Engineer: The target is UPF0235 protein H8F25_00490 from Synechococcaceae, possibly just one domain of it: MTGHRHRSPSRHNATAAEHQEEGAKALAVWIQPRASRDAVVGEREGMVAIRLQAPPVDGAANAALLRFLARRLGCPTTAVQLLRGERSRCKWVAVEGVPAAELKRRLLALGDT

The starting antibody Fv, with heavy (HC) and light (LC) chains each numbered sequentially, is: VH: QVQLQQPGAELVKPGASVKLSCKASGYTFTRYAMNWVKQRPGQGLEWIGNIFPAVGKVNYNERFKSKATLTVDTSSSTAYMQLSSLTSDDSAVYYCARLYSAVGGLAYWGQGTLVTVSA VL: EIVMTQAAPSVPVTPGESVSISCRSSKSLVHSDGIDFLYWFLQRPGQSPQLLIYRASERLSGVPDRFSGSGSGTAFTLRISRVEAEDVGVYYCLQDLESPMTFGAGTKLELK

In silico complex, binder last:
């Protein structure tokens, strides 16, 4: 994982791989707060990397993530759920009725960075 | 086809609690939040909150946070709402409802449970 | 929380006429993409609400084309052309842009 504090794809991404197997239910995203703008940065080891302007205060970053995803996907904010990782830069999200693989595909196709 | 099944009526006494059920079928229960909506006789609709079954995450309308408790049983695909400390103001029809899809809009509704709070 | 206002509590109509029902929001319901998260429902007597229109203007499958939604931002209209007896009931608008979801108070469509 380039640029991240401590990455070991095989051992730490056992968690990411586990969530990828649950990918019909949730997508893992990696959050970079205090960015200049909200953007999908790319994919790293099965996670979608997202920059957010919001500060790294738990409530602010989480709310900004849900609004960002809702806007990028053309869905209401109430259709987007933060399922796990409320206090972590690695978060698991779902959009009601959208499989995680399709959600990932849509986010990466809309990425401009 | 999506179906949401609710019991027709509950008669309860003031001060008691009641637990309403909503049994879902025809879709993957864990992929959609279950919403609850209140309608007093002859009046409009109020959103109470929803629960996302995959992790039990609840979003409450602040107006109902001290009144309603939302739970699910994923093994039976059933959502529950408990109403506490019942008063005559709680007499209403209570619906469960689900979004159409990620586009939003409450498309699938139970037939509603009429709760009557009577001394 | 977003307040939804339906100013008319009822609208009388003769079958075959066209009518419009208005809904206003206290806040714009649009994301920057121009999608309005405004929804229209019909509740017929004794029945659960029925979704008619999603995203301000999109008809749900099976809804007759005499129902159309329009408007953007904070002002929305449901138009019903050639009203039929089965169209009688209470029409609600709903915003689903943000929690809590909020409904208008409803507009009752009544036959003259």

Analyst: All structures and effects on binding here are computed predictions, not measurements.

Engineer: What does HC A102L with LC F37Y do? HC A102, in CDR-H3, grazes the target around C75 and V98, while LC F37, in CDR-L1, rests on its G74–P76 loop.

Analyst: The design ranks worse than the start, which remains the working design. The leucine packs against target C75 and V98, and the tyrosine hydrogen-bonds to the loop's backbone, but LC H31 loses its bond to target C75. Crowding around that loop might outweigh the gains.

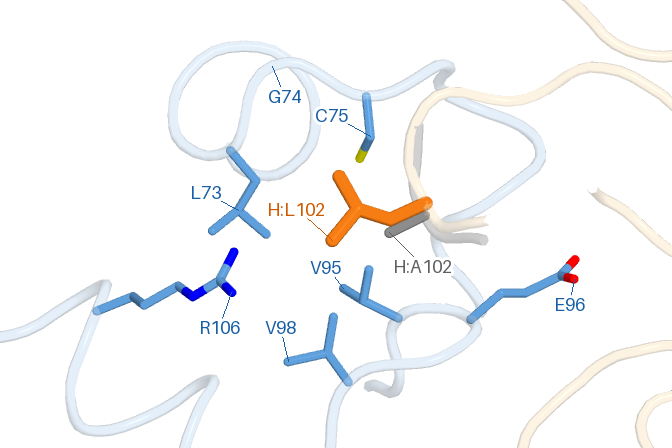
HC A102L near target C75 and V98, with the old side chain gray, the new one orange and target residues blue. Each close-up shows one of several predicted models, with close polar atoms joined by dashes; only those that persist from model to model count as bonds in the text.

Engineer: How about LC Y39V/D96I? LC Y39 brushes target P76, and LC D96, in CDR-L3, lies against P76 and hydrogen-bonds to target T78.

Analyst: It ranks about level, so neither change is kept. The valine makes no lasting contact, while the isoleucine still meets target P76 and bonds to T78 through backbone. That may make the acidic side chain dispensable.

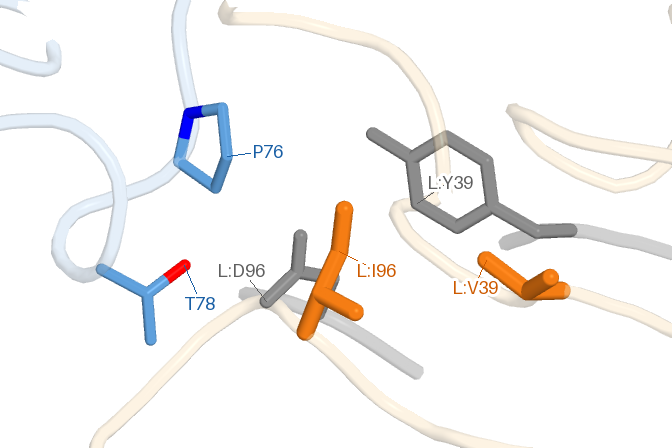
LC Y39V/D96I beside target P76 and T78.

Engineer: And HC L99A with LC F37G? HC L99, in CDR-H3, touches target A79 and E96, and LC F37 covers target G74–P76.

Analyst: That scores far below the working design, with no reliable placement on the target. Both changes strip away packing surface, a likely cause, though their shares can't be separated.

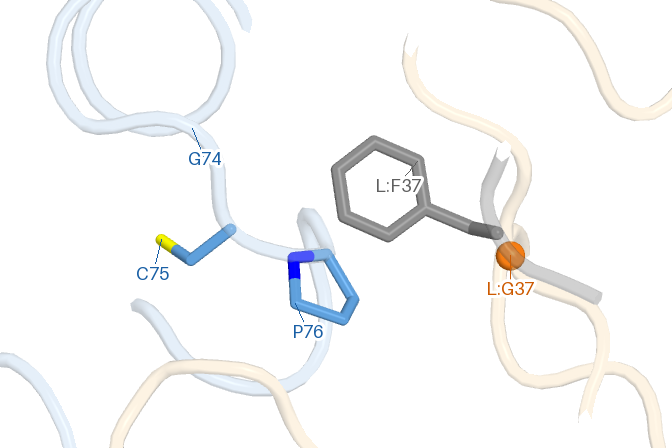
LC F37G next to target G74, C75 and P76.

Engineer: What about HC F52R with LC Y39F? HC F52, in CDR-H2, sits on target strand residues Q81, L83 and A94, and LC Y39 only skims target P76.

Analyst: The modelled interaction gets much weaker, and the complex has no dependable arrangement. A charge may suit that largely nonpolar patch poorly, but the LC change could also contribute.

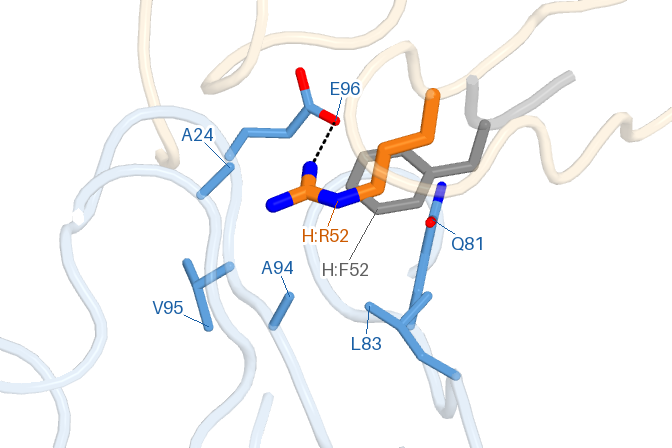
HC F52R by target Q81, L83 and A94.

Engineer: Suppose we take HC L99R with LC F37W, again replacing the contacts with target A79, E96 and G74–P76?

Analyst: It ranks better and becomes the working design. The arginine forms a salt bridge with target E96 and a hydrogen bond to T78, while the tryptophan covers the same loop as before. Charge pairing and a broader ring plausibly outweigh the backbone bonds lost by LC H31 and LC R55.

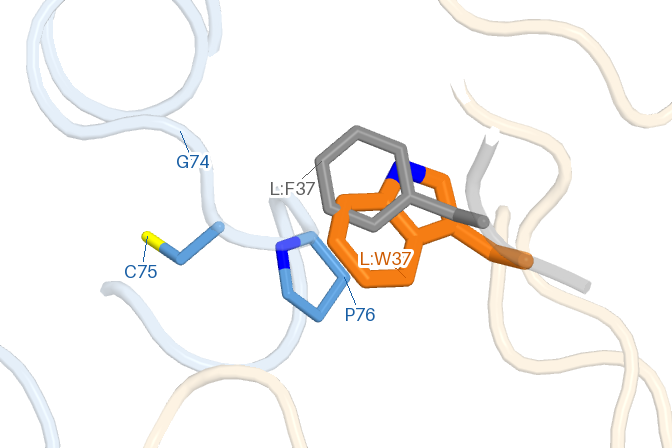
LC F37W against target G74, C75 and P76.

Engineer: From there, what about HC A54V/V103F? HC A54, in CDR-H2, has no consistent contact, and HC V103, in CDR-H3, leans on target C75.

Analyst: This scores below the working design and is dropped. The valine reaches target K25, and the phenylalanine spreads over target G74 and C75. These added contacts don't explain the decline, though the ring may be bulky for that spot.

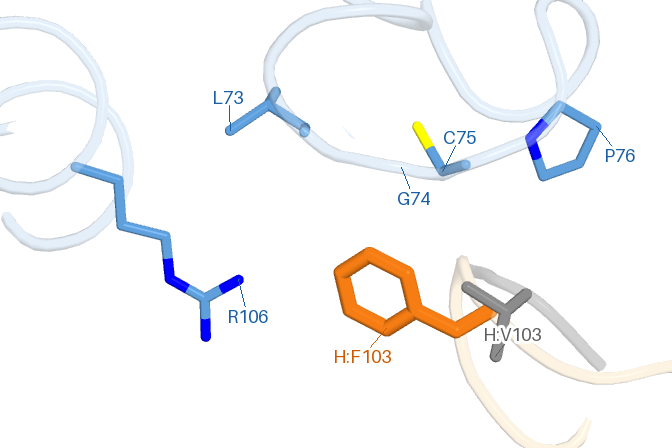
HC V103F near target G74, C75 and P76.

Engineer: How does HC F52N with LC S32N fare? HC F52 covers target Q81, L83 and A94, and LC S32, in CDR-L1, hardly reaches R71 on a target helix.

Analyst: It ranks worse, so we keep neither. HC N52 hydrogen-bonds to target Q81 and still meets L83, but leaves A94. LC N32 bonds to the backbone of target A70 and R71. The new polar contacts may not repay the loss of the aromatic ring.

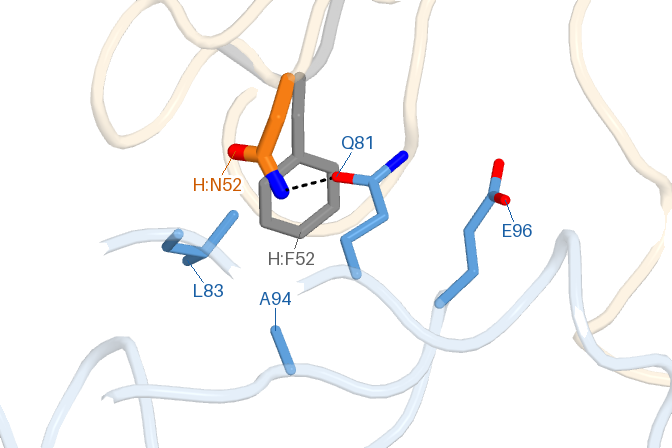
HC F52N beside target Q81, L83 and A94.

Engineer: And HC T28V/Y32S, in CDR-H1? HC T28 makes no regular contact, while HC Y32 lies on target loop residues E96 and G97.

Analyst: The modelled interaction gets weaker, and the working design stands. The valine stays unengaged. The serine hydrogen-bonds to target E96 but gives up the ring's packing, and HC R31 stops packing on target G97. That loop probably prefers broad coverage.

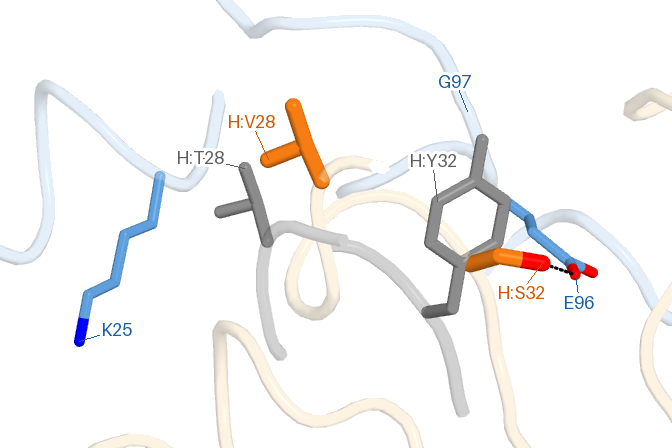
HC T28V/Y32S with target K25, E96 and G97.

Engineer: What happens with HC V55L and LC S32I? HC V55, in CDR-H2, touches target L83, and LC S32 just grazes target R71.

Analyst: The pair scores above the working design and is carried forward. The leucine keeps the contact with target L83, the isoleucine settles against target R71, and HC T30 now meets target K25. Larger aliphatic groups may fill these edges better, since even arginine offers a nonpolar stem.

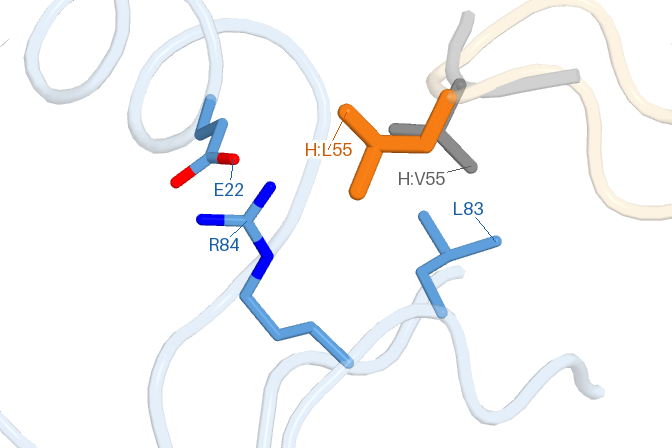
HC V55L near target E22, L83 and R84.

Engineer: What of HC A33G/K57F? HC A33, in CDR-H1, has a backbone hydrogen bond with target E96. HC K57, in CDR-H2, bonds to the backbone of target L82 and rests on L83.

Analyst: It ranks far worse, with no trustworthy bound structure, and is discarded. Glycine may loosen the backbone facing target E96, and phenylalanine can't supply lysine's side-chain hydrogen bond. Either could be responsible.

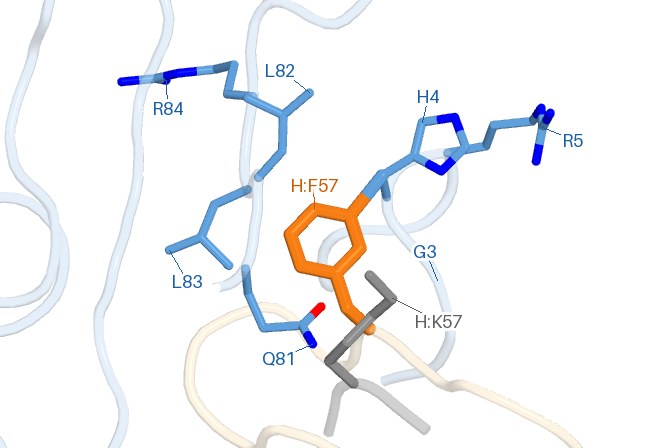
HC K57F by target Q81, L82, L83 and R84.

Engineer: And HC R31S/A102G? HC R31, in CDR-H1, bonds backbone to backbone with target G97 and lies along G97 and P99. HC A102 lightly touches the target around C75 and E96.

Analyst: That scores below the working design, which stays. The serine preserves the backbone bond but loses the packing. The glycine makes only faint contact, and neighbouring HC V103 comes off target C75. Reduced coverage is the likely cost.

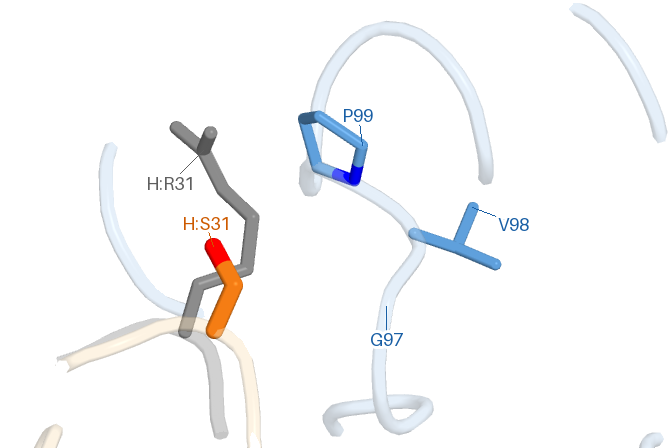
HC R31S beside target G97, V98 and P99.

Engineer: How about HC L55R/R99Y? HC L55 sits on target L83, and HC R99 pairs with target E96 and bonds to T78.

Analyst: The modelled interaction gets far weaker, and no convincing complex emerges, so both changes are dropped. Tyrosine can't form the salt bridge, and arginine brings charge to a hydrophobic contact near target R84. Both are plausible causes.

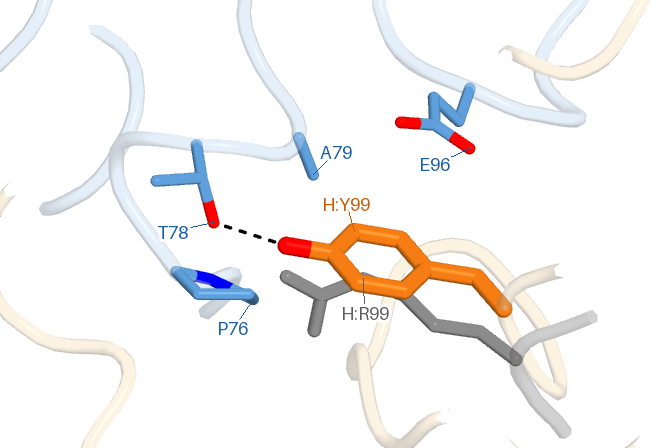
HC R99Y near target T78, A79 and E96.

Engineer: What about HC A54V with LC L97M? HC A54 now touches target K25, and LC L97, in CDR-L3, scarcely meets target T78.

Analyst: It ranks better and takes over as the working design. The valine contacts both target K25 and L83, HC R99 gains target A79, and the methionine has no stable contact. Extra packing on L83 may help, but the same valine appeared in a worse design alongside HC V103F, so its benefit could depend on context.

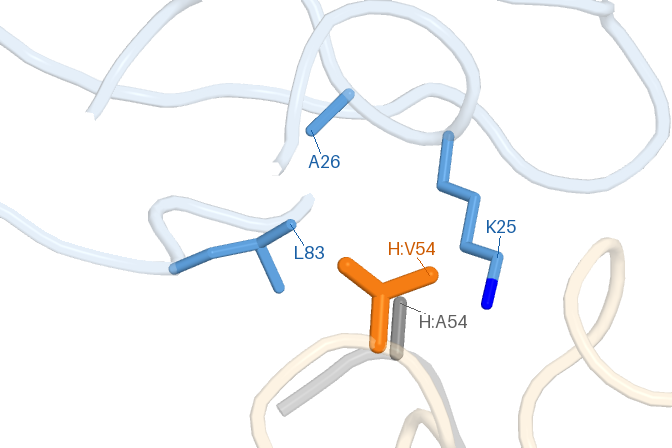
HC A54V by target K25, A26 and L83.

Engineer: And HC A102P/V103I? HC A102 still only skims the target around C75 and E96, while HC V103 rests on target C75.

Analyst: The ranking is essentially unchanged, and the working design stays. The proline meets target G97 and the isoleucine holds the C75 contact, suggesting that compact nonpolar residues are tolerated here.

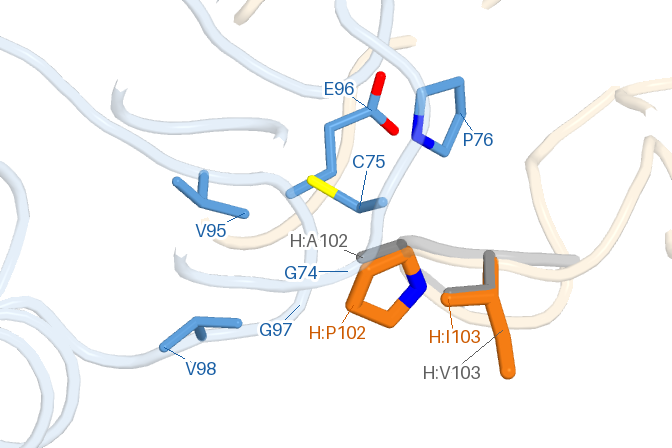
HC A102P/V103I among target C75, E96 and G97.

Engineer: Which design is best overall?

Analyst: The one carrying HC A54V/V55L/L99R and LC S32I/F37W/L97M, which ranks far better than the start and has a confidently predicted interface: VH: QVQLQQPGAELVKPGASVKLSCKASGYTFTRYAMNWVKQRPGQGLEWIGNIFPVLGKVNYNERFKSKATLTVDTSSSTAYMQLSSLTSDDSAVYYCARRYSAVGGLAYWGQGTLVTVSA VL: EIVMTQAAPSVPVTPGESVSISCRSSKSLVHIDGIDWLYWFLQRPGQSPQLLIYRASERLSGVPDRFSGSGSGTAFTLRISRVEAEDVGVYYCLQDMESPMTFGAGTKLELK

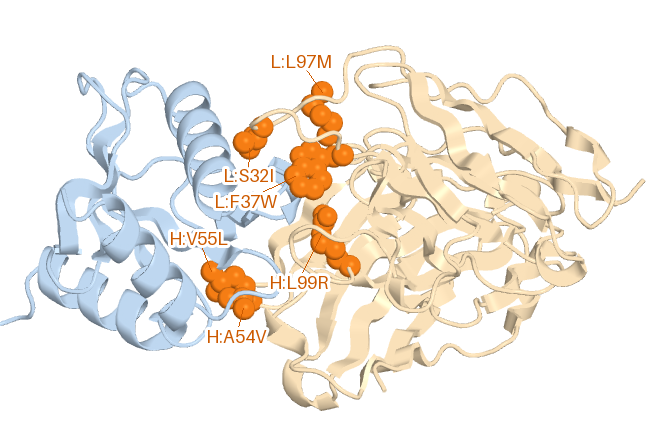
The whole final complex, with the target pale blue, the binder pale orange and side chains that differ from the start as orange spheres.

Engineer: So what does this target want from a binder?

Analyst: The predictions favor nonpolar cover on the target strands around L83, from aromatic HC F52 and aliphatic HC V54 and L55. Polar partners border that patch, with HC K57 pairing with target E86 and HC N59 bonding to target Q81.

Target E96 suits a positive partner, HC R99, which also bonds to target T78. HC R31 and Y32 cover the adjoining loop, and HC A33 adds a backbone bond. The target's G74–P76 loop suits a broad ring, LC W37, beside compact HC V103. LC I32 packs against target R71, while LC H31 and D96 bond to target T77 and T78.

Since the changes came in pairs, individual preferences remain inferences. Still, the predictions argue against shrinking the main packing residues, putting arginine at HC 52 or 55, removing the charges at HC 57 or 99, or adding much bulk at HC 102 or 103. Trading an aromatic ring for a small hydrogen-bonding side chain also looks unfavorable.